Designing a minibinder against the winged-helix domain of transcription factor E

Covering a greasy patch on a protein is difficult when charged and polar groups lie all around it. A binder must fit its nonpolar side chains closely against the patch, while leaving each nearby charge either a partner or access to water. This was the problem posed by the HTH TFE/IIEalpha-type domain of transcription factor E from Methanococcus maripaludis, where the site mixed leucine, isoleucine, phenylalanine and methionine with acidic and basic residues.

Target sequence: ENPLIQQVLFEIMDEDVVGFDVLSVLINTNEVTDDEISRQLDVKLNNIRRILYKLYEARLVDYNREKDEETNWYTYTWKPSLEKVP

Starting binder, a helical protein of 73 residues: SIEEELEELADEIAEAMKDENLSAKDRRQLNGIYGLVLYLLKFVRTRDPKKSKERIREIIEELREMLREIQNQ

The predicted pose of the binder on its target:
């Protein structure tokens, strides 16, 4: 039993119904930026980021950080992940 | 199997969502659970779930509990 998952699902479902669409984009795309998810779903980027962090806290998604050599900016790509918390 | 359990759960949720008397809250919850079930289902179909098996079963049990609570109101 893991009450943490239920609590996070409540927060996602009550505050932002697009959380399910985010999961769908991730599992169908494998690796995708928050900006791309924002464009696909037509949802403001800050809302997408908030959902992604909640999903990350629930251990449903993970991210990689890569530095763009041209701009020196970091790019975050998100992906499905169901690994146990250490 | 985990895949069969997820398929059965998805079918149960889809059927429950046909109820015209669902409150907006219950419909949102069912939609959310359904979305997570589909995510898990595609995960197990396209990836090796060996390292995630225990985690997935924990999630399935939580989702079944939530579904029962919605249906027993």
């Amino acid at each position: 039993e893991n009450p943490l998952i239920q609590q996070v699902l409540f927060e996602i479902m009550d505050e932002d119904v697009v959380g399910f669409d985010v999961l769908s984009v991730l599992i169908n795309t494998n690796e995708v930026t928050d900006d791309e998810i924002s464009r696909q779903l037509d949802v403001k980027l800050n809302n997408i980021r908030r959902i992604l962090y909640k999903l990350y806290e629930a251990r449903l998604v993970d991210y990689n950080r890569e530095k763009d050599e041209e701009t020196n900016w970091y790019t975050y790509t998100w992906k499905p992940s169901l690994e146990k918390v250490p | 199997s985990i895949e069969e359990e997820l398929e059965e759960l998805a079918d149960e949720i889809a059927e429950a969502m046909k109820d015209e008397n669902l409150s907006a809250k219950d419909r949102r919850q069912l939609n959310g659970i359904y979305g997570l079930v589909l995510y898990l289902l595609k995960f197990v179909r396209t990836r090796d779930p060996k390292k995630s098996k225990e985690r997935i079963r924990e999630i399935i049990e939580e989702l079944r509990e939530m579904l029962r609570e919605i249906q027993n109101q």

All structures and binding effects described here were inferred by computation, not observed in experiments. Each mutant was made from the working design, meaning the best design up to that point.

The starting binder met the target with its second and third helices. From helix 2, L36 lay against target L9 and L60, while Y39 touched target L23, I27 and P80 and hydrogen-bonded to the backbone of L60. Binder L40, F43, S52, R55 and I56 surrounded target L82. Farther along helix 3, E62 and M66 rested on the target's first helix.

Next to the starting design, the N31F+G32I+S52N+E62I mutant was predicted to bind far worse. It could not be placed reliably on the target. Binder G32 had sat just within reach of target M13 and F20, so an isoleucine there may have been too bulky. The mutations also replaced S52, which had bonded to the backbone of target L82, and E62, which had touched target N2 and I5.

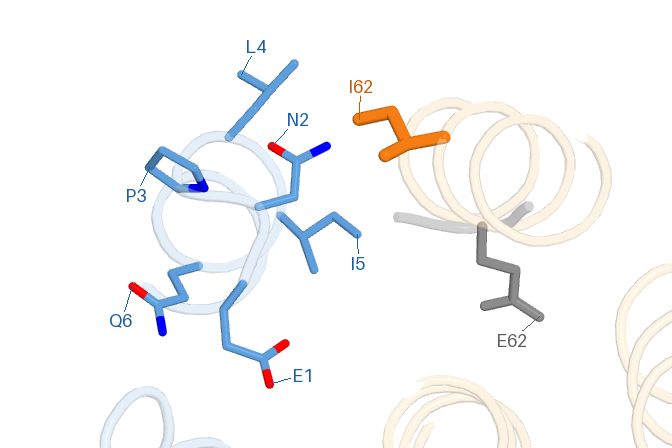
Binder E62I beside target N2, I5 and Q6, with the old side chain gray, the new one orange and target residues blue. In every panel, a dashed line is a polar contact in that particular model; a bond that most other predictions lack is treated as absent in the text.

The K25R+Q29I+R55H mutant seemed, by prediction, to bind more strongly than the starting design. On helix 2, Q29 had only grazed target M13, whereas isoleucine settled against both F10 and M13, a plausible gain from matching hydrocarbon to a nonpolar surface. R25 just reached target F10. On helix 3, H55 kept the contact with target L82, added R59, and moved its hydrogen bond from the backbone of A58 to that of R59. This became the working design.

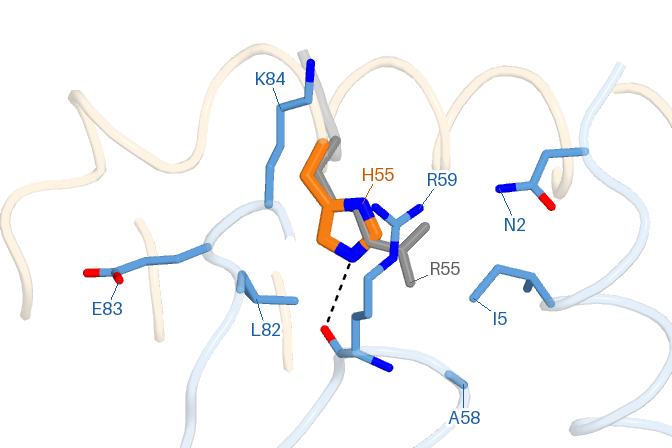
Binder R55H among target A58, R59 and L82.

Versus the working design, G35A+R47H+E65Q was predicted to bind far worse. The binder adopted a different pose, with A35 against target S24 and I27. Loop residue R47 had hydrogen-bonded to target N30, but histidine only brushed E83, and Q65 lost a faint contact with target Q6. Losing the loop's bond may have contributed, though no mutation was tested alone.

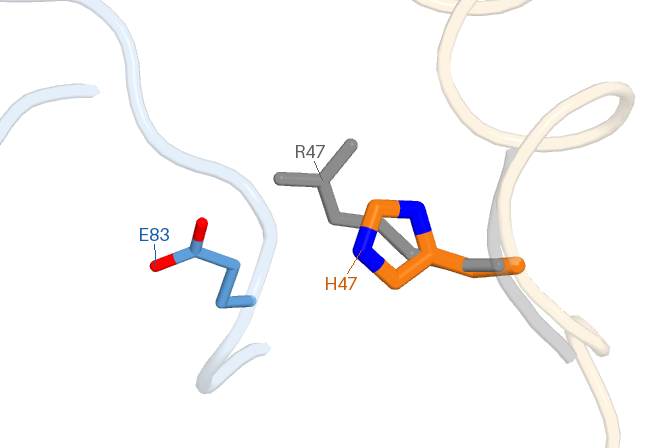
Binder R47H near target E83, with the old binder laid onto the new pose.

Next to the working design, G35A+K51G+S52E+E65Q was computed to bind better. The methyl group of A35 turned glycine's marginal contact with target F20 into real packing. G51 and Q65 made no lasting contacts. E52 stayed on target L82 but lost serine's backbone hydrogen bond and sat near the like charge of E83. Elsewhere, binder F43, H55 and E62 gained contacts with target S81, K84 and P3, respectively, while binder E54 lost its salt bridge to K84. Better packing may have outweighed the polar costs. All four mutations were carried forward, so G35A and E65Q were evidently tolerable in this company.

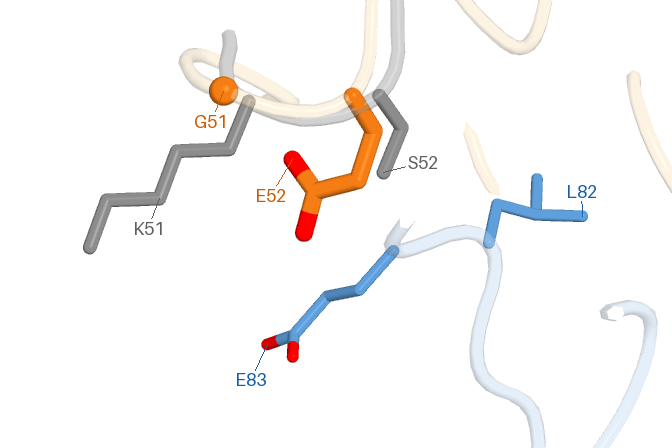
Binder S52E+K51G beside target L82 and E83.

The G32L+F43W+H55Q+E69Q mutant appeared in the prediction to bind far less strongly than the working design. No dependable pose emerged. F43 had covered target I27, P80, S81 and L82, and H55 had touched R59, L82 and K84, so two well-connected side chains changed together. E69 had been peripheral. Crowding at binder position 32 was again a possible cause.

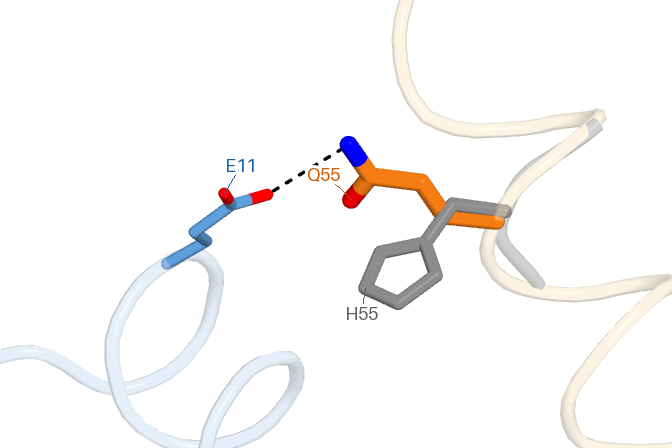
Binder H55Q and target E11, with the old binder laid onto the new pose.

Versus the working design, K42M+E52Y+E58Y was expected to bind far worse. K42 had hydrogen-bonded to target N28, and E58 had formed a salt bridge with target K84. Both links vanished as the binder took up another pose, with M42 against target K54, L55, A58 and L60, Y52 against E11 and I12, and Y58 against L4. The less polar side chains may have favored a competing, poorer arrangement.

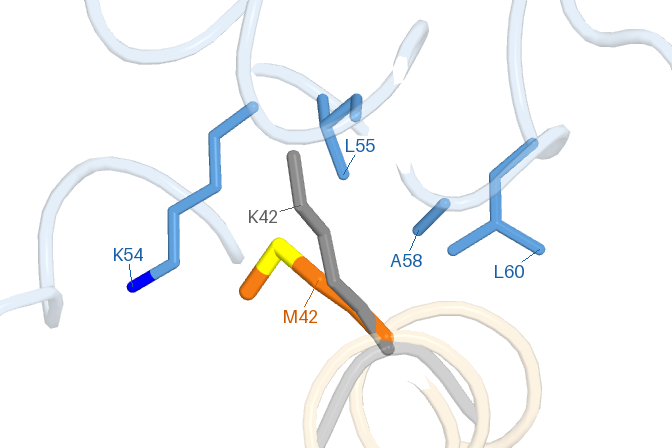
Binder K42M among target K54, L55, A58 and L60, with the old binder superposed on the new pose.

Next to the working design, G32M+Y39V+L63Y was modelled as binding far worse. Its position on the target was unresolved. Valine has neither the ring that Y39 spread over target L23, I27 and P80 nor a hydroxyl to offer the L60 backbone. The other mutations enlarged two binder residues that had skimmed target L9, perhaps obstructing close approach.

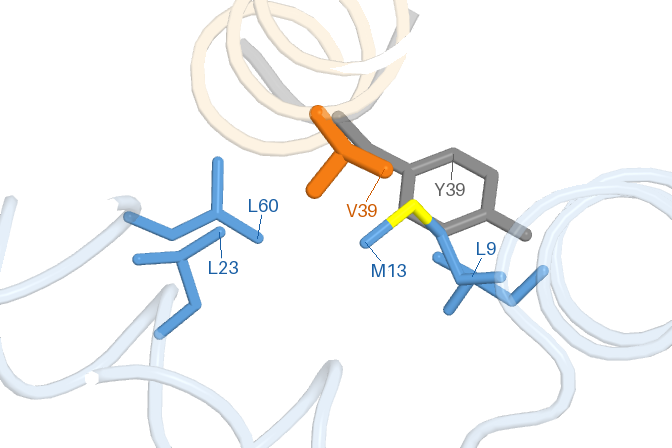
Binder Y39V near target L9, M13, L23 and L60, with the old binder laid onto the new pose.

The F43A+R47H+M66I+E69I mutant seemed, by computation, to bind about as strongly as the working design. The pose shifted. A43 retained only target L82, and H47 lost arginine's contacts with N30 and P80. In exchange, I66 reached target M13 instead of Q6, I69 met F10, and binder R28 formed a salt bridge with target D21. Gains in one region apparently balanced losses in another, and the mutations were not kept.

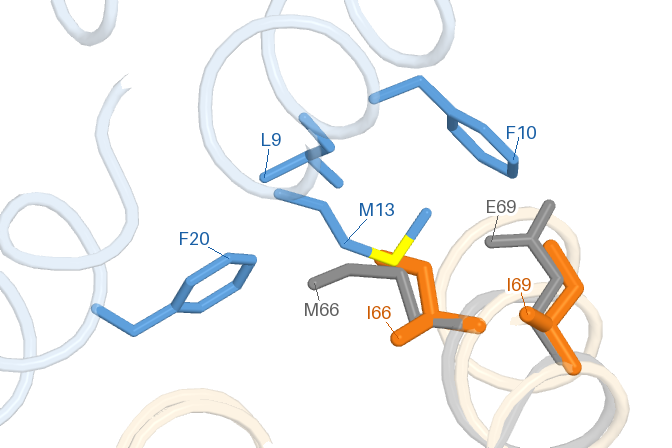
Binder M66I+E69I near target L9, F10 and M13, with the old binder superposed on the new pose.

Versus the working design, Y39T+F43I+M66I was predicted to bind far worse. There was no trustworthy pose to inspect. Both binder rings that had covered target I27 and P80 gave way to smaller, beta-branched residues, which also tend to suit helices less well. Since the previous mutant had tolerated M66I and the loss of F43, Y39T was the likeliest cause.

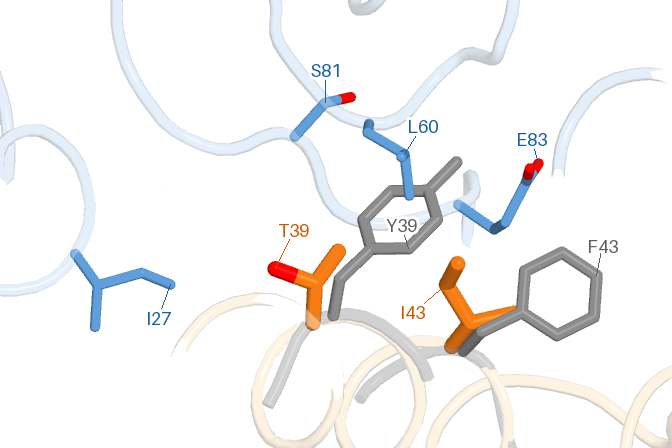
Binder Y39T+F43I near target I27, L60 and S81, with the old binder laid onto the new pose.

Next to the working design, R25K+R47G+H55Y was computed to bind worse. K25 no longer reached target F10, and G47 gave up target N30 and P80. Y55 still lay on target R59 and L82, but left K84 and bonded to the backbone of A58 instead of L82. Binder E58 also lost its salt bridge to K84, so several small losses may have added up.

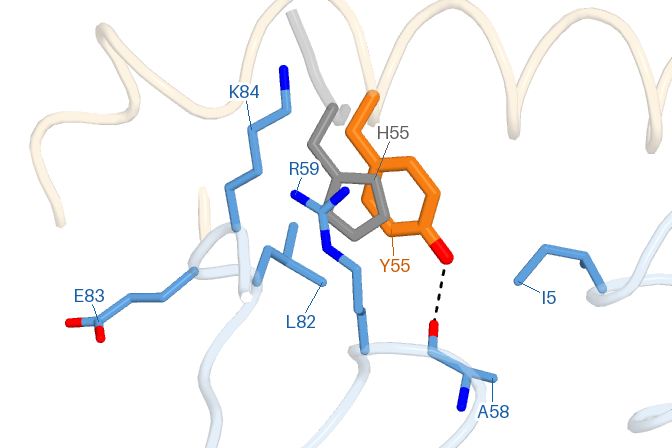
Binder H55Y among target A58, R59, L82 and K84.

The L40I+H55Q+L63V mutant appeared in the model to bind far less strongly than the working design. I40 hardly reached target L82, and Q55 kept only K84, losing histidine's contacts with R59 and L82 and its backbone hydrogen bond. The shorter V63 withdrew from target I5 and L9. A loosened grip around target L82 was a reasonable explanation.

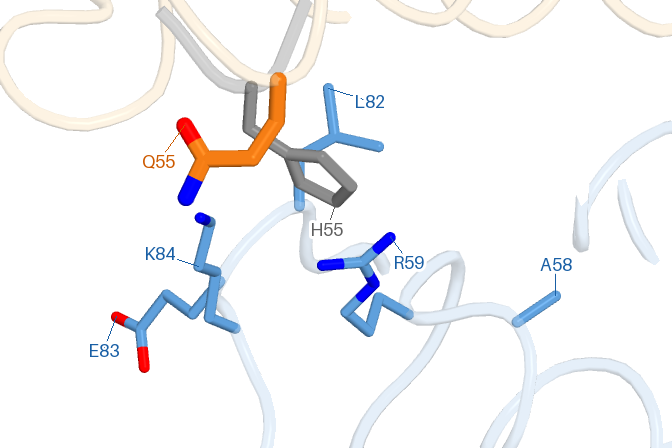
Binder H55Q near target R59, L82 and K84.

Versus the working design, E61R+E62T+M66I was predicted to bind better. All three mutations lay on helix 3, and the pose shifted. E62 had contacted target P3 and I5, whereas the smaller, uncharged threonine lay against Q6, L9 and F10. Binder position 66 moved from target Q6, L9 and F10 to the wholly nonpolar pair F10 and M13. R61 found no stable partner. On helix 2, R25 gained a hydrogen bond to the backbone of target M13, and R28 touched V17 and paired with D21. These gains presumably outweighed lost contacts, including that of binder A35 with target F20. The three mutations entered the working design together.

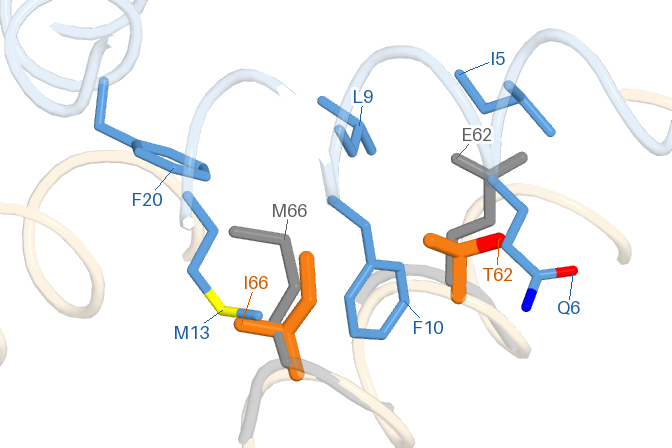
Binder E62T+M66I along target Q6, L9, F10 and M13, with the old binder superposed on the new pose.

Next to this working design, I29L+L63Q+I66M was expected to bind far worse. The binder could not be positioned with confidence. I29 had fitted against target M13, V17 and F20, and I66 against F10 and M13. Both replacements remained hydrophobic, so shape may have mattered, although a polar glutamine at position 63 could instead have disturbed the binder's own packing.

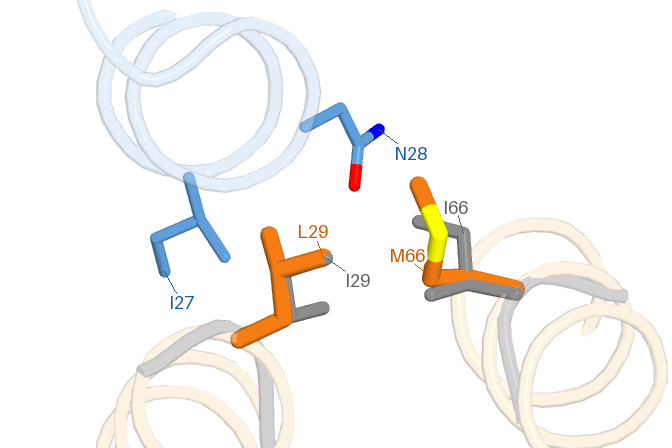
Binder I66M+I29L and target I27 and N28, with the old binder laid onto the new pose.

The L40S+F43M+E52F mutant seemed, by prediction, to bind about as strongly as the working design. M43 took over phenylalanine's contact with target L82, while S40 and F52 touched it more lightly than their predecessors had. A new backbone hydrogen bond between binder G51 and target V85 may have helped compensate. The working design stayed unchanged.

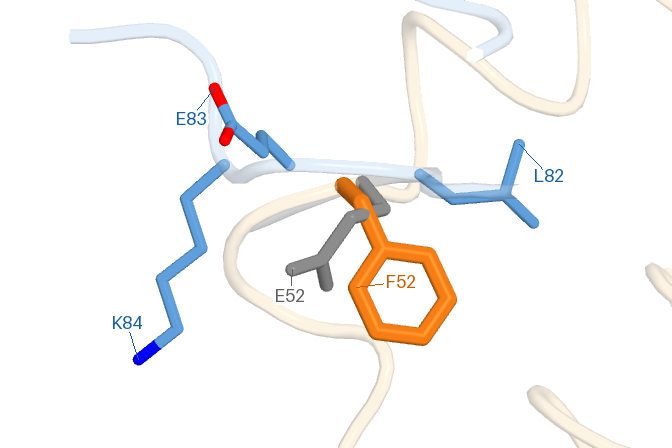
Binder E52F beside target L82, E83 and K84.

Versus the working design, Y39F+F43W+H55W was computed to bind worse. F39 kept tyrosine's contacts with target I27, P80 and L82, and W43 remained on L82. W55 spread over target N2, I5, A58 and R59, but lost L82 and the hydrogen bond to the R59 backbone. Binder I59 also left target L60. The larger ring at position 55 may have traded a specific fit for less useful surface contact.

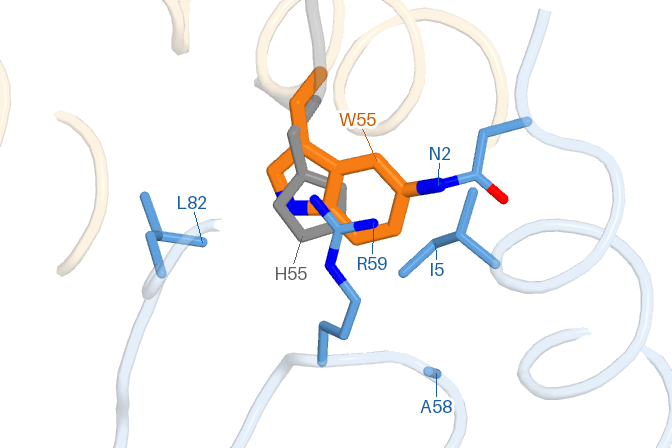
Binder H55W among target N2, I5, A58, R59 and L82.

Next to the working design, R25V+E52M+H55L+I66W was modelled as binding far worse. No reliable complex was obtained. Valine and leucine side chains cannot make the hydrogen bonds that R25 and H55 had offered the target backbone at M13 and R59. Tryptophan may also have overfilled the space beside target F10 and M13, while the effect of replacing E52 next to target L82 was unclear.

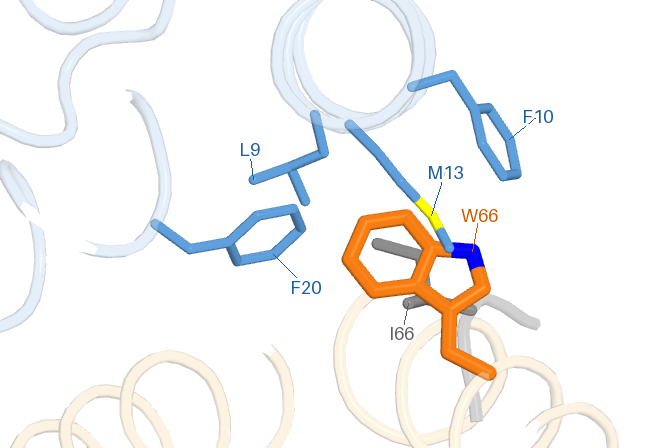
Binder I66W near target L9, F10, M13 and F20.

The E4R+V37A+F43E+E69I mutant appeared in the prediction to bind about as strongly as the working design. Binder positions 4 and 37 lay outside the interface before and after. E43 let go of target L82, while I69 rested on target F10, which glutamate had only grazed. These changes may have cancelled, or may each have mattered little. None was kept.

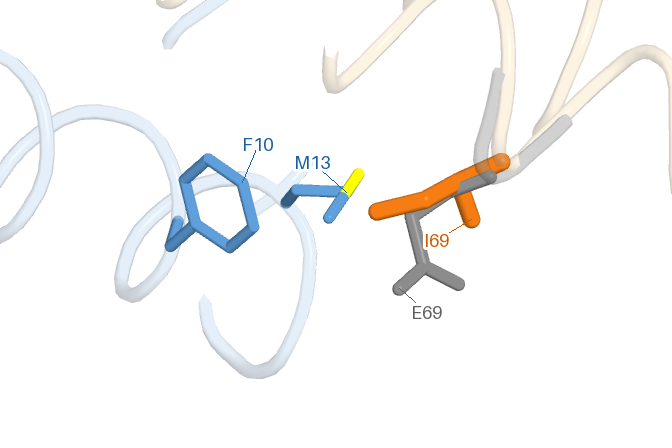
Binder E69I beside target F10 and M13.

Versus the working design, A35V+L40V+E58T+I66L was predicted to bind far worse. In a shifted pose, V40 stayed on target L82, but binder position 35 moved from target I27 to F20, and position 58 from I5 to E1. L66 met polar target Q6 instead of F10 and M13. Binder R25 lost its backbone hydrogen bond and R28 its salt bridge, losses that the renewed bond between binder Y39 and target L60 apparently could not offset.

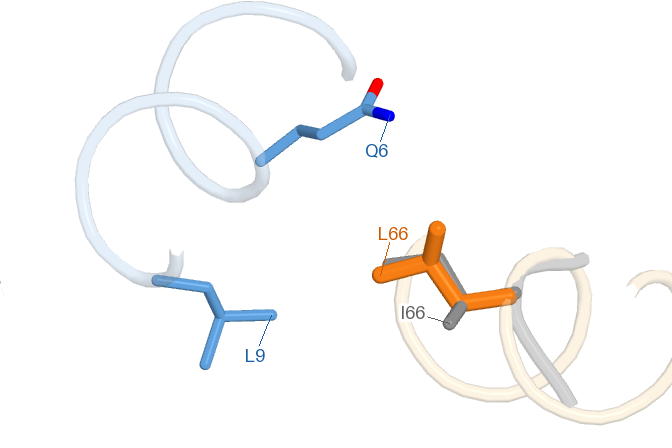
Binder I66L near target Q6 and L9, with the old binder superposed on the new pose.

The best design overall therefore carried K25R+Q29I+G35A+K51G+S52E+R55H+E61R+E62T+E65Q+M66I. It was predicted to bind far better than the start, with a confidently modelled interface.

Final sequence: SIEEELEELADEIAEAMKDENLSARDRRILNGIYALVLYLLKFVRTRDPKGEKEHIREIIRTLRQILREIQNQ

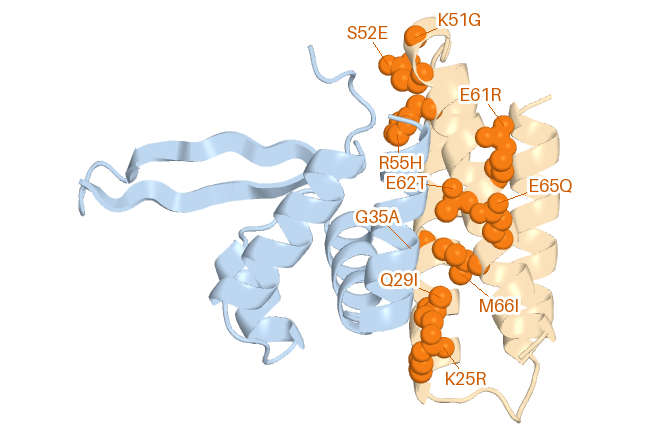
The final complex, with the target pale blue, the binder pale orange and side chains that differ from the start as orange spheres.

The predictions favored a binder that covered two nonpolar regions with closely fitting side chains, although mutations always came in groups and each positional preference remains an inference. Binder I29, I33, T62 and I66 covered the region formed by target L9, F10, M13, V17 and F20, where compact, branched residues did well. Binder A35, L36, Y39, I56 and I59 covered target I27, L60, P80 and L82, where an aromatic ring at position 39 appeared especially valuable. Around these regions, the favored polar residues had definite partners: binder R28 with target D21, N31 with S24, Q65 with Q6, and R25 and H55 with the target backbone.

The predictions argued against bulk at binder G32, small branched residues in place of Y39, and replacement of H55, L63 or I66, all of which occurred only in mutants expected to bind worse. Binder positions 43, 52 and 69 were more forgiving. Larger or greasier side chains brought no dependable gain, and the predicted advantage lay with those that fitted the nonpolar surface while preserving the polar links around it.